A tryptophan, followed directly by a phenylalanine at the end of a helix, is the landmark of this binding site. The target is NusB, a bacterial transcription antitermination protein, and its partner here is a helical minibinder of 83 residues. Every structure and binding outcome below is a computed prediction, not a measurement.

Target sequence: MLRPESKTRARALQLLCAWELQDRAPLADVASRTVRLCRRGGPQMLEHAEGLAGAVVQDVGALDGLAADASENWRLDRLGVVERNILRIAIRELTDETVMPDPTKSAKVIIDEAVQLAHWFGPVKSPGFVNGVLDRVARSLGRL

Starting binder: SKEAEKAVDELLKLLDKPEMVEKVLDAIIDSQIHYIFVALTSIFAKLPSDDEKTQKDSAIKIFKEQEKNGKLKEIKELIKDLQ

Backbone model:
Amino acid sequence: MLRPESKTRARALQLLCAWELQDRAPLADVASRTVRLCRRGGPQMLEHAEGLAGAVVQDVGALDGLAADASENWRLDRLGVVERNILRIAIRELTDETVMPDPTKSAKVIIDEAVQLAHWFGPVKSPGFVNGVLDRVARSLGRL
Amino acid sequence: SKEAEKAVDELLKLLDKPEMVEKVLDAIIDSQIHYIFVALTSIFAKLPSDDEKTQKDSAIKIFKEQEKNGKLKEIKELIKDLQ
């Protein structure tokens, strides 16, 4: 059973993947389509995930830039949609301590959670890649 | 095929119940299986805005691809466990 914060991150990952697969349609429309399929009034837990995903979408170019700067061997255009959005979520958390309910969360916790998402939902080699990129990003930000 | 269409019908029947939406989304996450995450997230991502037939046809297409790859069984088991 996942902790609530880990589930919030996984749900945000679902939303961001859907957003990107819908050619970056407005995130509110993406979330609304999920609710419309199932019924108006959607679950409250989805609200926290929408906030996190929204914070990513607002600055996605900047988040991608930090990831690219942190990796000498990064091939952004070769990442799958899952890996790309795991990195975006984690970098958003590293750069804005207010996007999750516990604003004092350490960089190590943020990285560990991202690596766990990669273990569950990414290709076999993605956890090591995600760990390496985020370690470099966190160090560049002075968070490690 | 008939198995993919049947599985889509069962999924959509579950989602007619508002209390099942969160449970389906949770089951996808709790499965911890990459192709279940991608396949079912793609269904939510590709739903057209208001055309029920197009919504159903898109979901059938995605489940047919999983059947072709030998992966529909685990998706069907996830749906069955929620019933």

The starting binder meets NusB mainly through its second and third helices. On the second, D26 forms salt bridges with target K7 and R11. The connecting loop passes target W120, and the third helix runs from target F121 toward target L21 and Q22. Each step alters the best design so far.

## Step 1: position 49

The predicted affinity conferred by S to V at position 49 exceeds that of the starting design. This loop serine has no stable partner, whereas valine grazes target Q22 and R33. Elsewhere, binder H34 gains contact with target P123, while binder F44 and L47 leave target L37. The benefit may reflect a shift across the interface as much as the valine itself. V49 is carried forward.

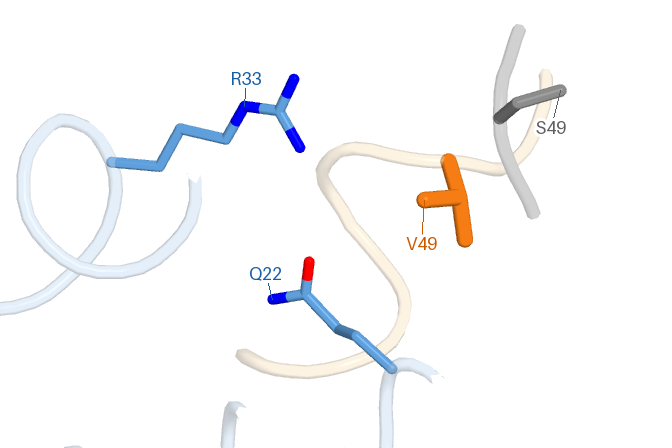
S to V at position 49 near target Q22 and R33, with the old side chain in gray, the new in orange and target residues in blue. Here and below, any dashes link polar atoms that lie close in one sampled model; the description keeps to bonds found in a majority of the models.

## Step 2: position 37

If F to L at position 37 is made, binding is likely to be far poorer. F37, on the third helix, nestles against target L13, Q14, V82 and F121. With leucine, the binder cannot be placed reliably. Leucine is hydrophobic but smaller and not flat, so hydrophobicity alone appears insufficient. F37 stays.

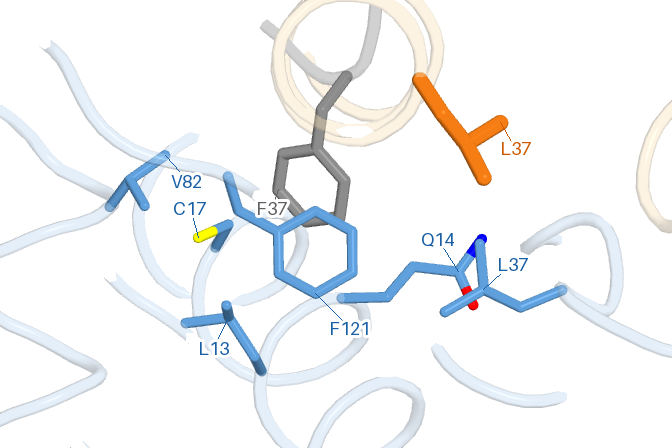
F to L at position 37 among target L13, Q14, V82 and F121.

## Step 3: positions 22 and 25

The modelled outcome of E to W at position 22 with L to S at position 25 is a loss in target engagement. Both lie on the second helix. Tryptophan keeps the glutamate's contact with target C38 and adds target G42 and L46. Serine hydrogen-bonds to target Q14, as binder T41 now does, but the leucine's packing there disappears. That loss may outweigh the gains, although neither substitution is tested alone. Both are dropped.

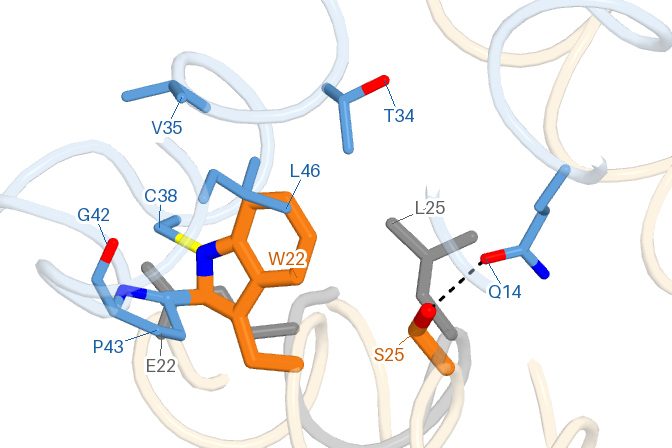
E to W at position 22 and L to S at position 25, with target Q14, C38, G42 and L46.

## Step 4: position 45

Versus the best design so far, A to L at position 45 is predicted to bind far worse. This third-helix alanine rests against target A18 and L21, and its backbone hydrogen-bonds to target Q22. The variant has no dependable placement, plausibly because leucine is too large for so close an approach. A45 is kept.

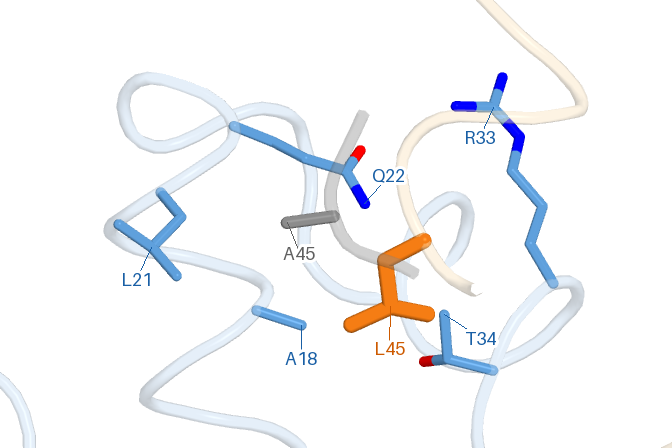
A to L at position 45, overlaid on the earlier pose beside target A18, L21 and Q22.

## Step 5: position 45

For predicted binding, A to S at position 45 is very harmful. The alanine's fit against target A18 and L21 again gives way to an uncertain complex. Serine is scarcely larger, so bulk cannot be the whole explanation. Burying a hydroxyl is costly, and the two substitutions together suggest a need for something both small and nonpolar. Alanine remains.

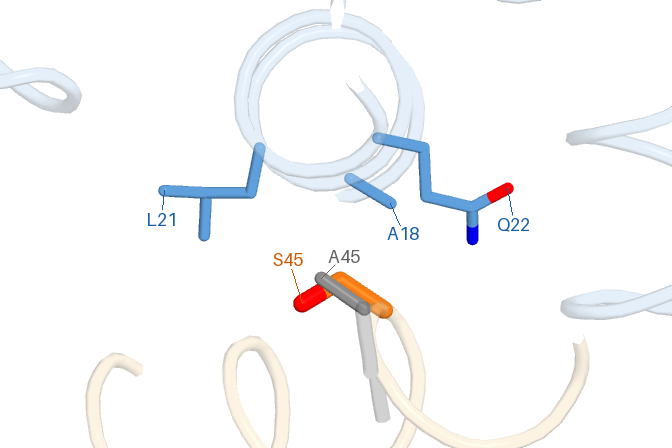
A to S at position 45 beside target A18, L21 and Q22.

## Step 6: positions 22 and 44

I'd call E to K at position 22 with F to A at position 44 a heavy loser for predicted binding. Beforehand, E22 lies against target C38, and F44, on the third helix, brushes target T34. Afterward, no convincing arrangement emerges. Charge reversal near an arginine-rich target loop could be responsible, as could the loss of hydrophobic bulk. Neither substitution is retained.

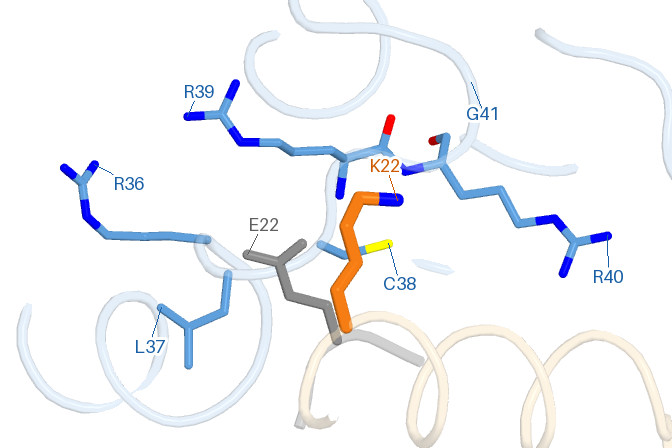
E to K at position 22, overlaid on the earlier pose near target R36, C38, R39 and R40.

## Step 7: position 37

The predicted affinity conferred by F to Y at position 37 trails far behind that of the best design so far. Tyrosine adds only a hydroxyl to the ring that meets target L13, Q14, V82 and F121, yet the binder's position becomes uncertain. This largely nonpolar pocket probably lacks room or a suitable partner for that group. F37 is retained.

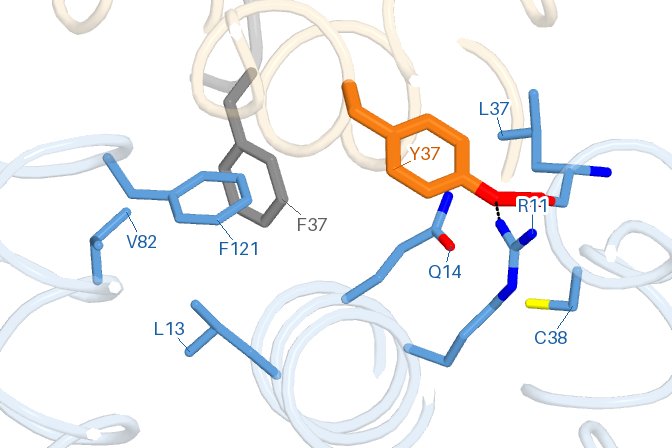
F to Y at position 37 among target L13, Q14, V82 and F121.

## Step 8: positions 30 and 32

If D to E at position 30 and Q to K at position 32 are made together, binding is likely to be better. On the second helix, D30 forms a salt bridge with target K7. The longer glutamate instead touches target M1 and hydrogen-bonds to the backbone of target L2. In the loop, lysine lies against target W120, as glutamine does before it. The new reach toward the target's N terminus may help, but the credit cannot be divided. Both are carried forward.

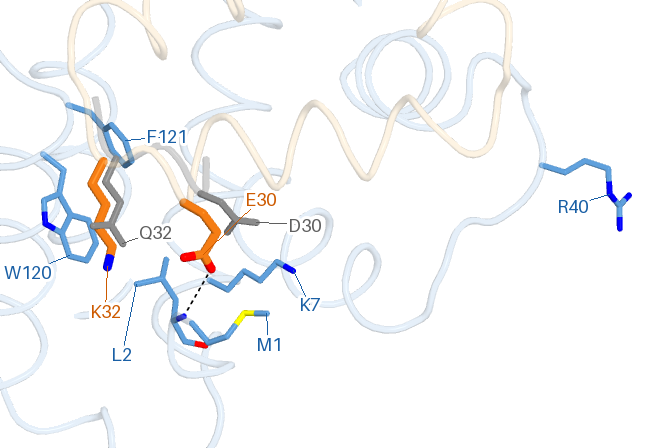
D to E at position 30 and Q to K at position 32, with target M1, L2, K7 and W120.

## Step 9: position 32

The computed outcome of K to I at position 32 is a large loss in target engagement. Lysine leans on target W120, while isoleucine leaves the complex without a trustworthy geometry. A long, flexible chain can lie along an aromatic ring with its polar tip in water, which may be what isoleucine lacks. K32 stays.

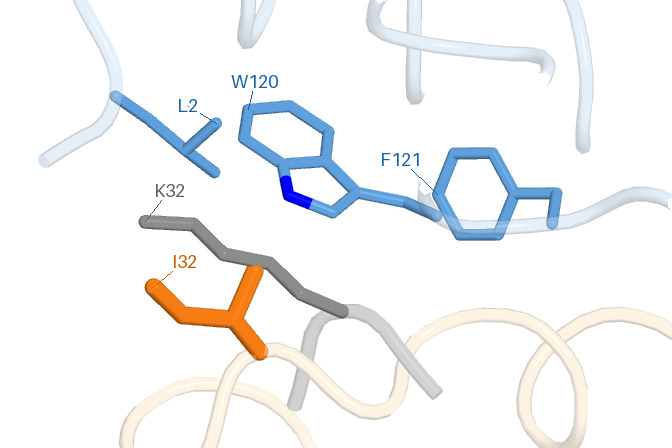
K to I at position 32 near target L2, W120 and F121.

## Step 10: position 49

Versus the best design so far, V to P at position 49 is expected to bind worse. Valine lightly touches target Q22, and proline settles against target R33 instead. However, binder P48 loses that same arginine, and binder H34 loses target P123. Consecutive prolines may hold the loop in a less suitable shape. V49 is kept.

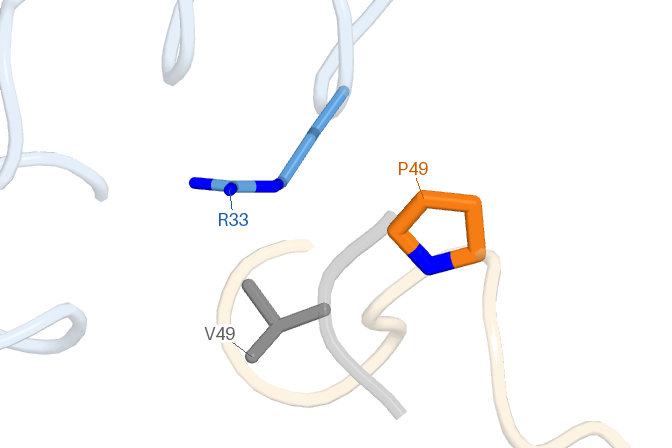
V to P at position 49 beside target R33, with the old binder overlaid on the new pose.

## Step 11: position 37

For modelled binding, F to K at position 37 is severely harmful. The ring that fits against target L13, V82 and F121 is gone, and no reliable complex results. The likely cost is burying a charge among hydrophobic side chains while also giving up the matching shape. Phenylalanine remains.

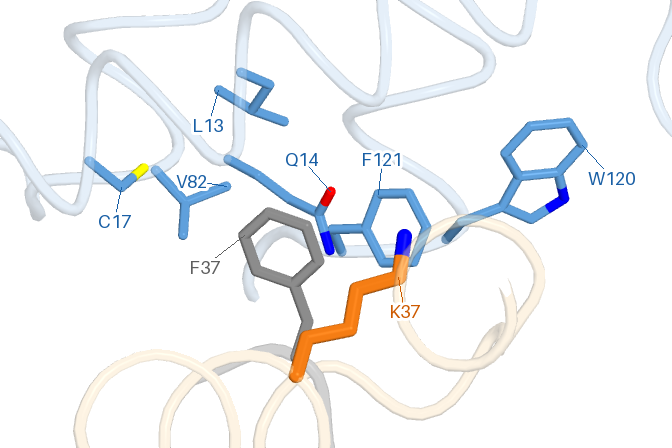
F to K at position 37, overlaid on the earlier pose among target L13, Q14, V82 and F121.

## Step 12: position 44

I'd call F to Y at position 44 a loser for predicted binding. Phenylalanine only skims target Q22 in the current model, whereas tyrosine presses against target Q14. Binder T41 gains target C17, but binder L25 loses its backbone hydrogen bond to target Q14, and binder A45 parts from target L21. The new contacts seem to displace more useful ones. The substitution is dropped.

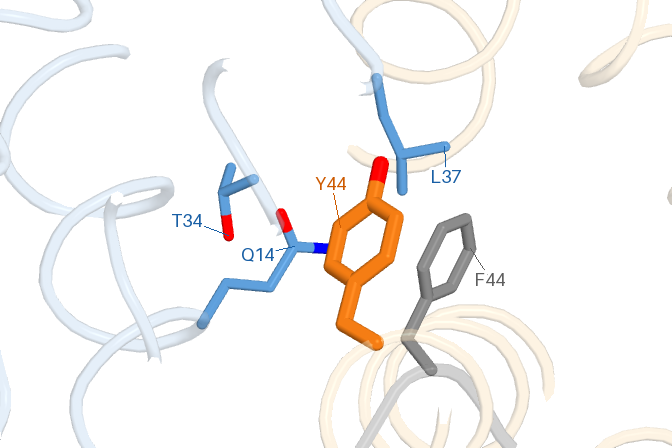
F to Y at position 44 near target Q14, T34 and L37.

## Step 13: positions 33 and 37

The predicted affinity conferred by I to Y at position 33 with F to N at position 37 falls far below that of the best design so far. Loop residue I33 makes only glancing contact with target W120 and F121, while F37 occupies its pocket. The variant has no well-defined binding mode. The other results at position 37 cast suspicion on the small, polar asparagine, but the tyrosine's effect is unknown. Neither is kept.

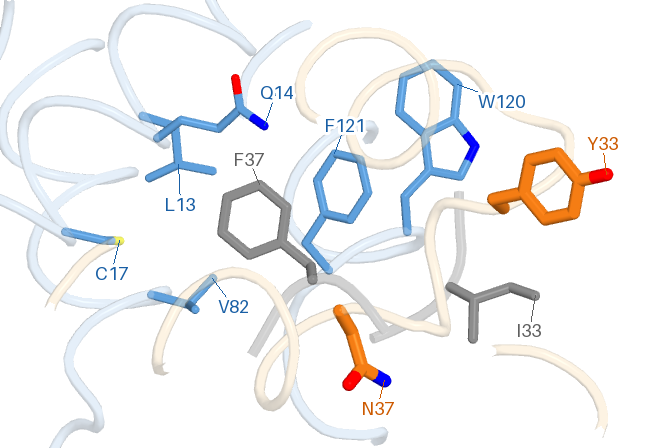
I to Y at position 33 and F to N at position 37, overlaid on the earlier pose with target L13, V82, W120 and F121.

## Step 14: position 32

If K to L at position 32 is made, binding is likely to be much poorer. With leucine replacing the lysine against target W120, the binder again lacks a credible placement. Leucine and isoleucine branch differently yet fare alike, which points to the length or polar end shared by lysine and glutamine. K32 is retained.

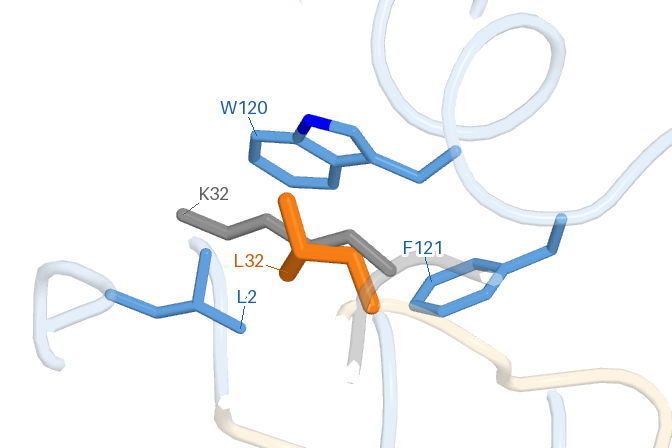
K to L at position 32 near target L2, W120 and F121.

## Step 15: position 33

The predicted outcome of I to D at position 33 is an improvement in target engagement. Both residues merely graze target W120 and F121, so the contacts do not explain it. Aspartate often stabilizes the start of a helix and might do so here, just before the third. D33 is carried forward.

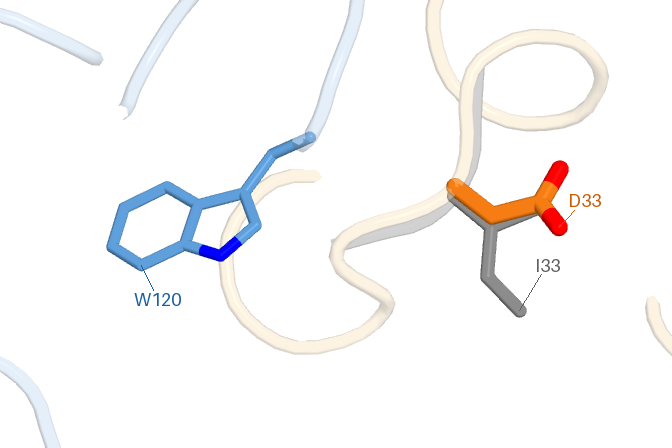
I to D at position 33 beside target W120.

## Step 16: position 44

Versus the best design so far, F to I at position 44 is predicted to bind better. Phenylalanine now has no consistent target contact. Isoleucine touches target T34 lightly, and binder T41 gains packing against target Q14. A more compact hydrophobic side chain may let the helix seat more comfortably. I44 is adopted.

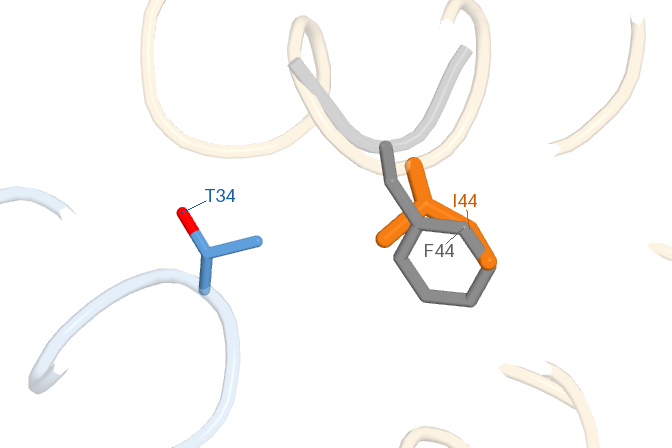
F to I at position 44 beside target T34.

## What NusB wants from a binder

The best design overall comes from step 16 and carries E30, K32, D33, I44 and V49. It is predicted to bind far better than the start, with a confidently modelled interface.

Final binder: SKEAEKAVDELLKLLDKPEMVEKVLDAIIESKDHYIFVALTSIIAKLPVDDEKTQKDSAIKIFKEQEKNGKLKEIKELIKDLQ

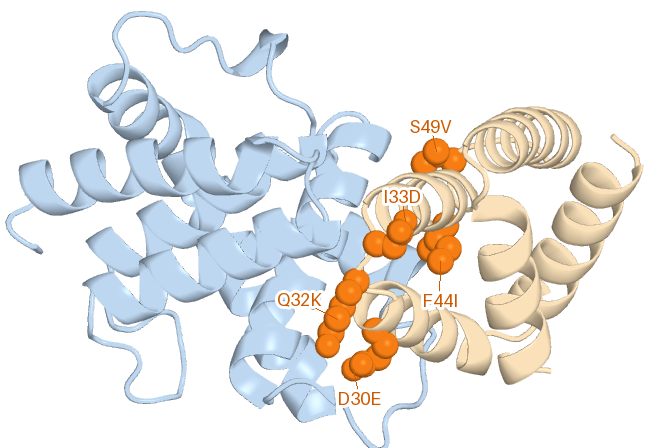
The whole final complex, with the target in pale blue, the binder in pale orange and side chains that differ from the start as orange spheres.

The predictions favor a close fit along the binder's third helix. They call for phenylalanine at position 37, against target L13, Q14, V82 and F121, and alanine at position 45, against target A18 and L21. Leucine, tyrosine and lysine are strongly disfavored at 37, as are leucine and serine at 45.

Beside target W120, they favor a long, polar-tipped residue at binder position 32 over a branched hydrophobic one, and aspartate over isoleucine at 33. In the final model, binder D33 and H34 both make backbone hydrogen bonds with the backbone of target W120. The second helix contributes L25 and I29 against target R11 and Q14, and D26 paired with target K7 and R11, though none of these is varied alone. Binder E30 is supported only in combination with K32.

At the edges of the interface, the predictions favor compact hydrophobic residues: isoleucine over an aromatic ring at 44, and valine over serine or proline at 49. They reward adjusting these lightly engaged positions while preserving the snug nonpolar contacts at 37 and 45.